The target was a helicase associated domain-containing protein from Streptomycetaceae, possibly just one domain of it, and the binder was a 125-residue nanobody.

Target sequence: MQPLQAPSPTPAAGRAAKGPSKASQAFQRGLAALTQYIAREGHHRVPRSHTEQITVEGEVTPVRLGVFMSNTKQRRDKLGDPQRAALRELGIEWA

Starting nanobody: QVQLVESGGGSVQAGGSLRLSCAASGSTSSVAIMGWFRQAPGKEREGVAALLASIDFTYYADSVKGRFTVSLDNAKNTVYLQMNSLKPEDTALYYCAAFGRDLSRGRGGGLKDYWGQGTQVTVSA

Modelled complex:
């Protein structure tokens, strides 16, 4: 199983450093896990219990991708426009 | 429609390098993931490296981490695979693949995949 390497949030030189929120980081990890799943499996039909291993800053990190998909679908009315667009780009029909 | 054309394959001795290119054309705005797969004789096709530019993420198979680098030139709609320190085990037919939203469907379209014809990489001991 080959996890995606997630980019680190890195401030540019000369700007005030501002890391992403914990909620934004959690969504980005879910999206990275989904991307990796699609890249390996060729579809996005993720089993409910599936856990995907991704690499975050050099560390293999489990993401409960099935739970992420279920929770995000249930809370889809609360998705921001960028989050919704990202899911739609990956062919997520309910987003 | 998205068309993918690979180039850059060939034969090289172990330890050598090759750079694969995949030029994408057509309705490329629907493409979300671009990447590379490979298939060796008698084996199943496997993902090698992939890129999701919209969220700046890359994926590498464990067998190629540290040796292969995937990158994208947005101006040319071209994804590259730089392959260094090649091993005989890397011998395979390499395919460019793209995944994106199927715009031919209505609201909430599904996933659509596009594939190139493949380019051969052969690594001799």
């Amino acid at each position: 199983m080959q996890p995606l390497q997630a980019p680190s949030p890195t401030p540019a030189a000369g700007r005030a450093a501002k890391g992403p929120s914990k909620a934004s980081q959690a969504f980005q990890r879910g999206l990275a896990a989904l991307t990796q799943y699609i890249a390996r499996e060729g579809h996005h039909r993720v089993p409910r219990s599936h856990t995907e291993q991704i690499t975050v800053e050099g560390e293999v990190t489990p993401v409960r991708l099935g739970v992420f998909m279920s929770n995000t679908k249930q809370r889809r009315d609360k998705l921001g426009d960028p989050q919704r667009a990202a899911l739609r780009e990956l062919g997520i029909e309910w987003a | 429609q998205v068309q993918l054309v690979e180039s850059g394959g060939g034969s090289v001795q172990a330890g050598g390098s090759l750079r694969l290119s995949c030029a994408a054309s057509g309705s490329t705005s629907s493409v979300a993931i671009m990447g590379w797969f490979r298939q060796a004789p008698g084996k199943e096709r496997e993902g090698v490296a992939a890129l999701l530019a919209s969220i700046d993420f890359t994926y590498y198979a464990d067998s190629v981490k540290g040796r292969f680098t995937v990158s994208l030139d947005n101006a040319k709609n071209t994804v590259y695979l730089q392959m260094n320190s090649l091993k005989p085990e890397d011998t395979a037919l390499y395919y460019c693949a793209a995944f994106g939203r199927d715009l031919s469907r209505g609201r909430g379209g599904g996933l659509k995949d596009y594939w190139g014809q493949g380019t051969q990489v052969t690594v001799s001991a």

The site combined a helical stretch around target L31 to A39, the following loop at G42 to H44, and a second segment from R88 to E93. It offered hydrophobic side chains such as I38 and L90 among polar and charged ones such as T35 and E89. The nanobody met it with all three binding loops (CDR1, CDR2 and CDR3) and some framework. Numbering runs sequentially along each chain, without an antibody scheme.

All structures and binding effects described here were computed, and none was measured. Each step made one nanobody mutation in the best design so far.

## Step 1: G108R

G108R put a long, positive side chain in CDR3, where glycine had only grazed target E93. The variant's predicted binding was on par with that of the starting design, which was kept. Arginine also just brushed E93, so the opposite charges apparently never formed a useful pair.

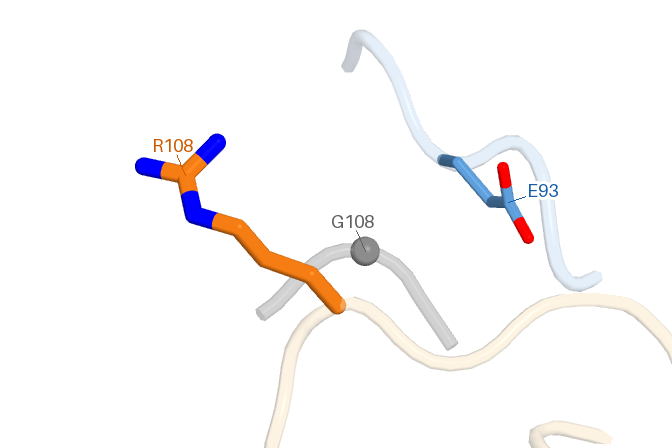
G108R near target E93, with the old side chain in gray, the new one in orange and target residues in blue. These views use one predicted model apiece and draw its polar contacts as dashes; the description keeps to bonds found in a majority of the models.

## Step 2: G110P

G110P replaced another CDR3 glycine, this one in light contact with target G91 and E93. Of the two designs, the starting one was the better predicted binder. The variant could not be placed reliably on the target. Proline restricts the backbone and may have blocked a bend that glycine allowed.

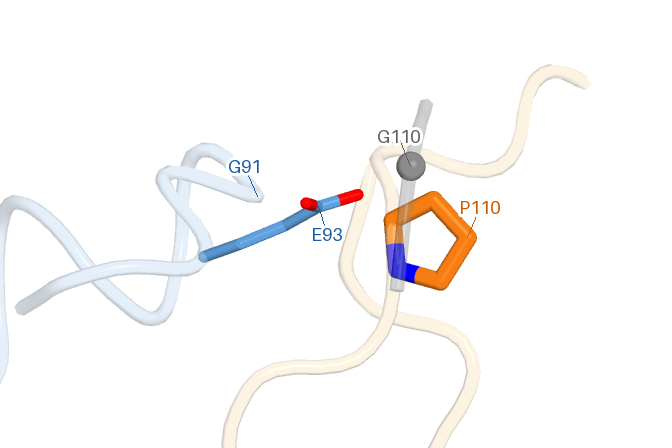
G110P with target G91 and E93.

## Step 3: T58L

T58L changed a CDR2 threonine that had no lasting contact with the target. Introducing leucine left the predicted grip about the same, and it was not kept. The nanobody sat somewhat differently, but leucine found no steady partner either, so its hydrophobic surface probably had nothing to bury against.

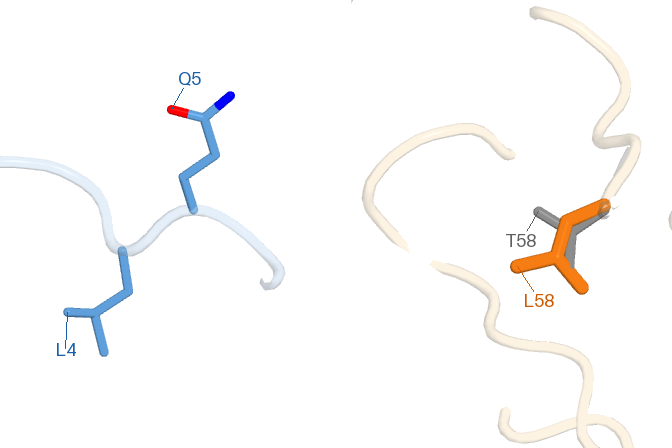
T58L with target L4 and Q5.

## Step 4: F99S

F99S exchanged a CDR3 phenylalanine, which rested against target I38 and G42, for small, polar serine. Predicted binding was far weaker than that of the best design so far. No trustworthy arrangement of the complex emerged, suggesting that the ring had supplied important hydrophobic cover.

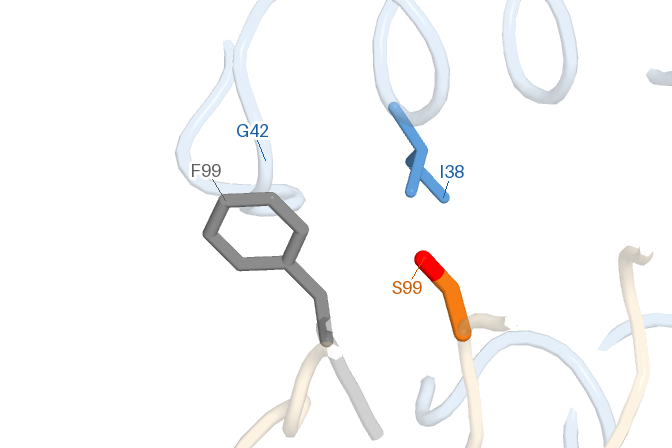
F99S with target I38 and G42.

## Step 5: T58H

T58H put histidine in place of the CDR2 threonine that lacked a steady target partner. Neither the variant nor the best design so far was clearly the better predicted binder, so threonine stayed. Histidine made no consistent contact, which likely explains why its polar ring mattered so little.

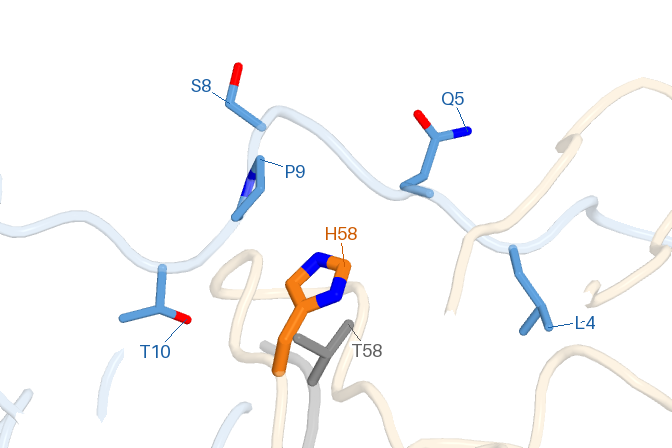
T58H with target L4, Q5, S8, P9 and T10.

## Step 6: L111Y

L111Y replaced a CDR3 leucine lying against target H43, H44 and L90. Tyrosine improved the predicted grip, and this variant became the best design so far.

The ring stayed against both histidines and met G91 in place of L90, while its backbone hydrogen-bonded to the backbone of G91. The whole nanobody also resettled. Its framework F37 reached target E41 and G42, and its G47 formed a backbone hydrogen bond with target R40. The benefit therefore probably came from both the broad ring and the new seating.

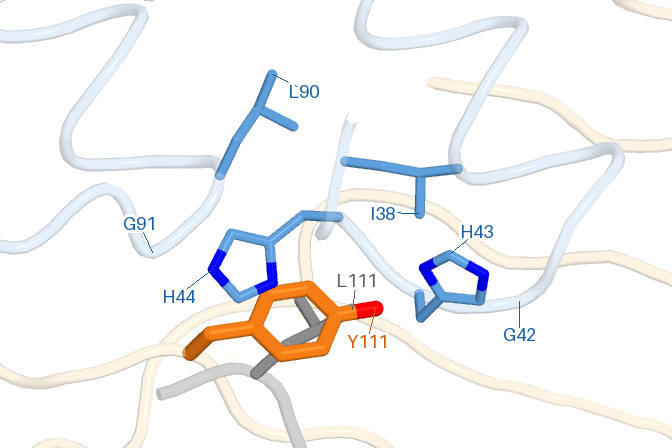
L111Y with target I38, G42, H43, H44, L90 and G91.

## Step 7: S54G

S54G removed the side chain of a CDR2 serine that hydrogen-bonded to target E89. The variant was predicted to bind far more weakly than the L111Y design and was dropped. Its position on the target was uncertain. Either the missing hydrogen bond or a floppier loop could have been responsible, and this step could not separate them.

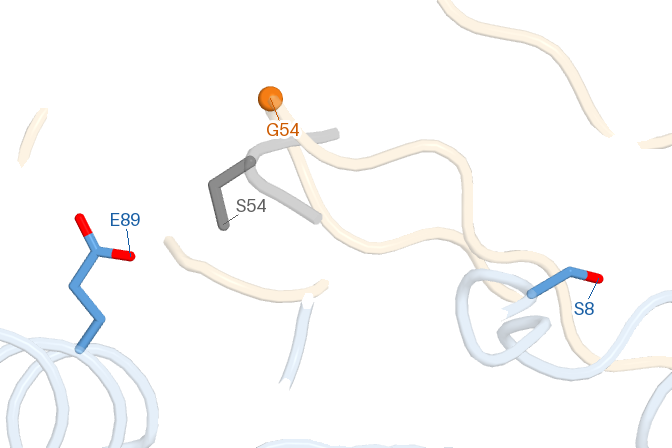
S54G with target S8 and E89.

## Step 8: L52N

L52N swapped a CDR2 leucine, then in contact with target T35, for similarly sized but polar asparagine. The variant was by far the better predicted binder of the two, and the best design so far now carried both L111Y and L52N.

Asparagine still lay against T35 but also hydrogen-bonded to it, and the nanobody's placement adjusted. Threonine has both a methyl and a hydroxyl group, so a partner offering close contact and a hydrogen bond plausibly suited it better than a purely hydrophobic one.

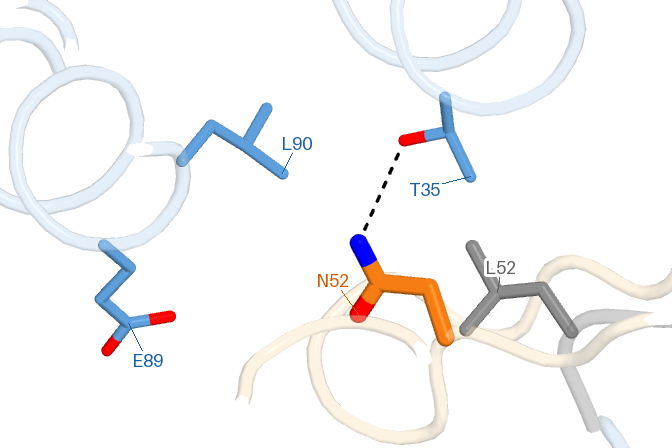
L52N with target T35, E89 and L90.

## Step 9: Y59R

Y59R replaced a CDR2 tyrosine that spanned target Q36, A39 and R40. Arginine greatly loosened the predicted grip and was discarded. It kept A39 and R40 but lost Q36, and the backbone bond from nanobody G47 to R40 disappeared. A flexible chain probably covered the helix less well than a ring, and positive charge beside R40 may have added to the cost.

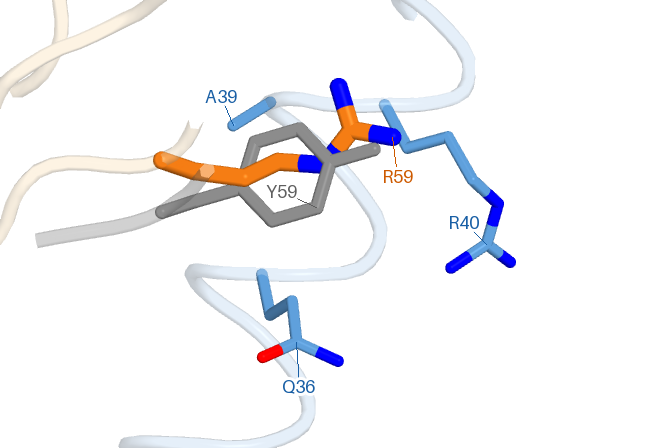
Y59R with target Q36, A39 and R40.

## Step 10: F99L

F99L substituted leucine for the CDR3 ring covering target I38 and G42. Computed binding was far weaker than that of the best design so far. Leucine reached I38 but not G42, the nanobody moved, and its Y111 lost the backbone bond to target G91. Taken with F99S, this suggested that the position needed the ring's size and shape as well as its hydrophobicity.

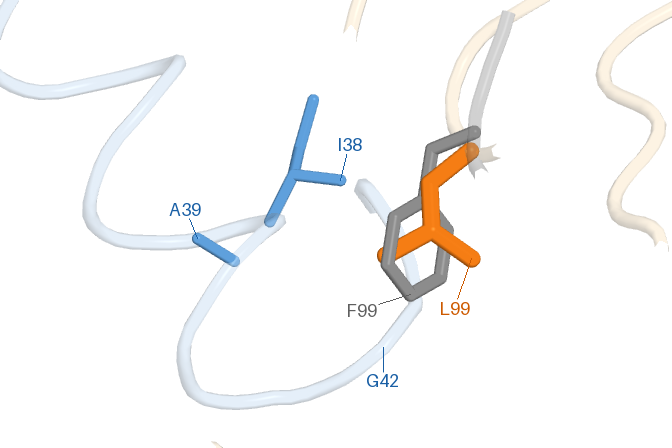
F99L with target I38, A39 and G42.

## Step 11: A50L

A50L enlarged a CDR2 alanine that sat against target A39. Of the two designs, the one retaining alanine was predicted to bind far better. The leucine variant had no dependable placement. Facing alanines let two surfaces approach closely, so there was probably no room for a larger side chain.

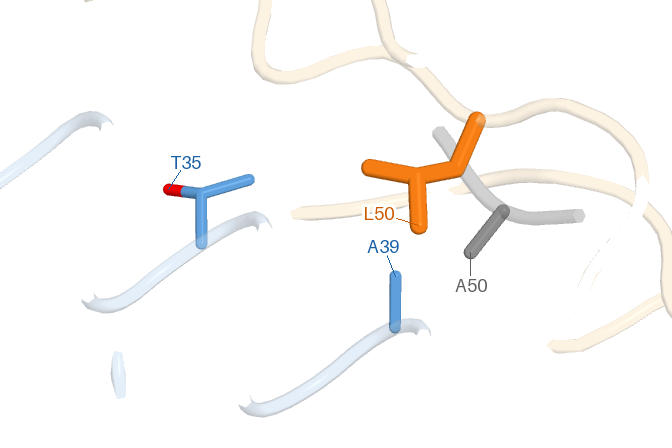
A50L with target T35 and A39.

## Step 12: S54D

S54D introduced a negative charge where CDR2 serine hydrogen-bonded to target E89. The predicted grip was essentially unchanged, and serine was retained. Aspartate sat near the like-charged E89, but nanobody R101 now touched that glutamate and formed a salt bridge with it. This new pairing may have offset the repulsion.

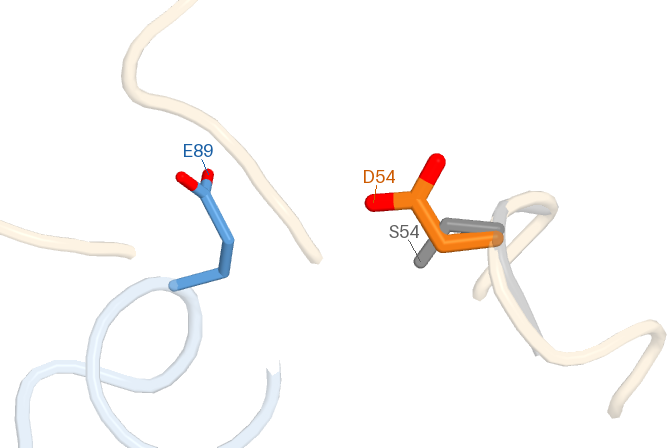
S54D with target E89.

## Step 13: Y111L

Y111L restored the original leucine, with N52 now present. The tyrosine had been touching target I38, H43, H44 and G91, with a backbone bond to G91. Predicted binding was weaker than that of the best design so far, so tyrosine stayed.

Leucine held only the histidines. The nanobody shifted, its F37 left target E41 and G42, and its G47 lost the bond to R40. These were the framework contacts gained in step 6, which supported the idea that tyrosine helped seat the whole binder.

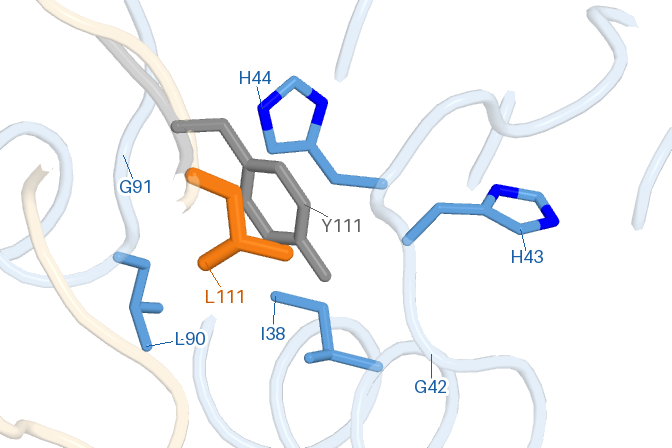
Y111L with target I38, G42, H43, H44, L90 and G91.

## Step 14: Y59E

Y59E placed glutamate where the CDR2 tyrosine lay across target Q36, A39 and R40. The best design so far was the better predicted binder by a wide margin.

Glutamate merely skimmed Q36 and made no salt bridge with R40. Nanobody R107 gained a hydrogen bond involving backbone to target R88, but F37 lost target E41, G47 lost its bond to R40, and F57 lost target A32. With both charges faring badly, the missing ring looked like the shared cause.

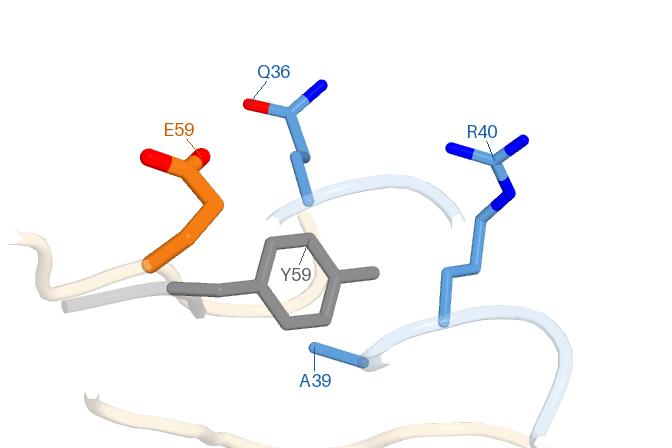
Y59E with target Q36, A39 and R40.

## Step 15: T58I

T58I gave a branched hydrophobic side chain to the CDR2 position where threonine had no stable contact. It left the modelled grip about where it was and was not adopted. Isoleucine made only glancing contact with target L4 and Q5, near the start of the chain. Like leucine and histidine, it seemed to lie outside the working interface.

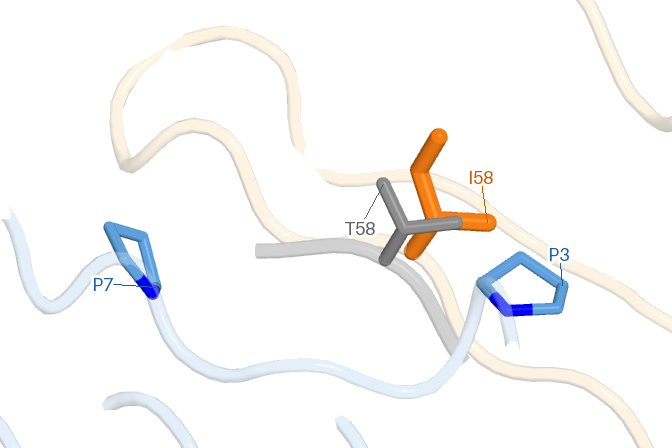
T58I with target P3 and P7.

## Step 16: I33Q

I33Q made polar a CDR1 isoleucine nestled against target T35, I38 and L90. Predicted binding fell far below that of the best design so far.

Glutamine hydrogen-bonded to the backbone of T35 but gave up the hydrophobic packing. Although nanobody I55 gained contact with T35, N52 lost its hydrogen bond there, and F37 lost target R40 and E41. Unlike L52N, this mutation apparently bought a hydrogen bond at the expense of more valuable contacts.

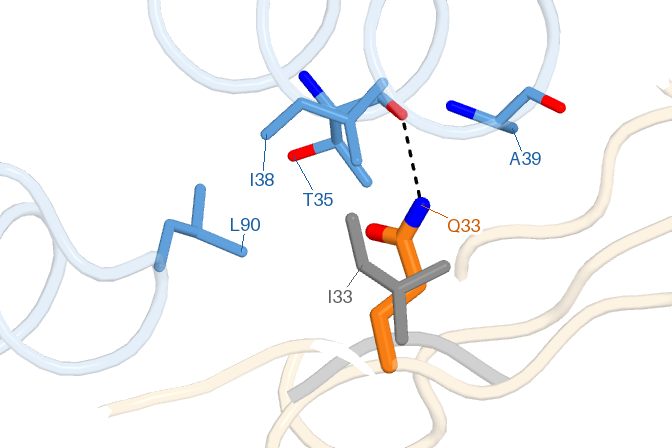
I33Q with target T35, I38, A39 and L90.

## Step 17: A32N

A32N changed the nanobody's CDR1 alanine, which touched target E89. Of the two designs, the one with alanine was expected to bind better, and it was kept. Asparagine touched E89 too, so the contacts did not explain the decline. One possibility was the cost of partly burying an amide without a new hydrogen bond.

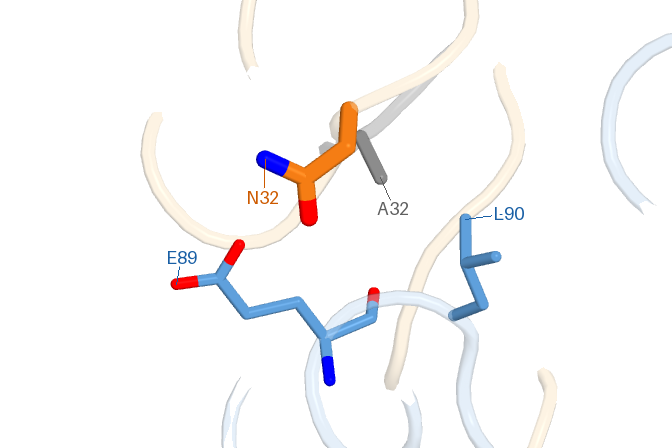
Nanobody A32N with target E89 and L90.

## Step 18: S54R

S54R offered a positive charge in place of the CDR2 serine bonded to target E89. The predicted grip stayed about the same, so serine remained.

Arginine lay against E89 and formed a salt bridge, perhaps simply trading one polar interaction for another. Since aspartate was also tolerated, the glycine result, obtained before L52N, more likely reflected loop flexibility or the absence of a side chain than a need for serine's hydrogen bond.

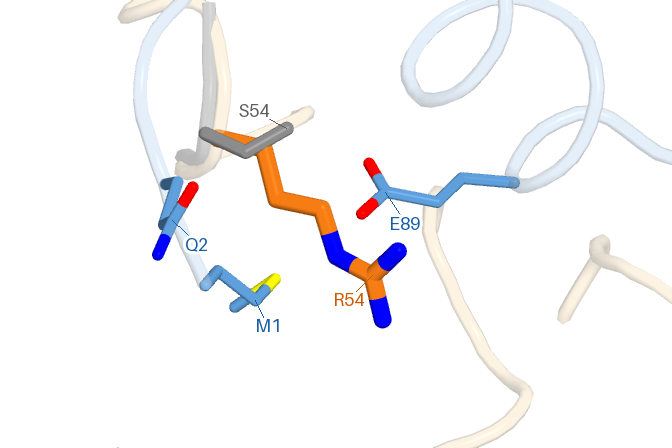
S54R with target M1, Q2 and E89.

## Step 19: Y59L

Y59L put uncharged leucine in place of the CDR2 tyrosine covering target Q36, A39 and R40. The variant's predicted binding was far weaker than that of the best design so far, and no reliable complex was obtained. Hydrophobicity alone apparently could not replace tyrosine's broad ring and hydroxyl, whose separate contributions remained untested.

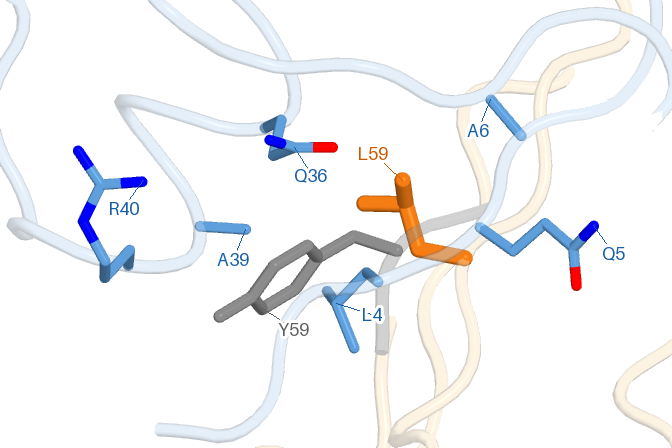
Y59L with target L4, Q5, A6, Q36, A39 and R40.

## What the target asked of a binder

The overall best design carried L111Y and L52N. It was predicted to bind far better than the starting nanobody, and its interface was modelled with confidence.

Final nanobody: QVQLVESGGGSVQAGGSLRLSCAASGSTSSVAIMGWFRQAPGKEREGVAALNASIDFTYYADSVKGRFTVSLDNAKNTVYLQMNSLKPEDTALYYCAAFGRDLSRGRGGGYKDYWGQGTQVTVSA

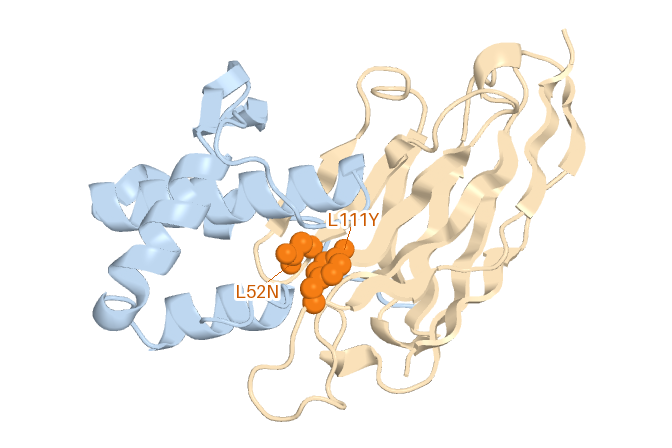
The final complex, with the target in pale blue, the nanobody in pale orange and the side chains that differ from the start as orange spheres.

The predictions favored aromatic rings at three nanobody positions: Y59 across target Q36, A39 and R40, F99 over I38 and G42, and Y111 against I38, H43, H44 and G91. Leucine fell short at each. They also favored hydrophobic I33 against target T35, I38 and L90, with N52 supplying a hydrogen bond to T35. Framework F37 and the backbone bond from G47 to target R40 accompanied this arrangement, though neither position was mutated.

Small side chains were preferred at nanobody A50, facing target A39, and at nanobody A32, facing E89. Position 54 accepted serine or either charge, while the substitutions at 58 and 108 made little difference.

The predictions argued against glycine at 54, proline at 110, extra bulk at 50, and trading the rings or I33 for charged or polar alternatives. A new hydrogen bond was favored where it kept the surrounding packing, and an added charge never brought a clear predicted gain.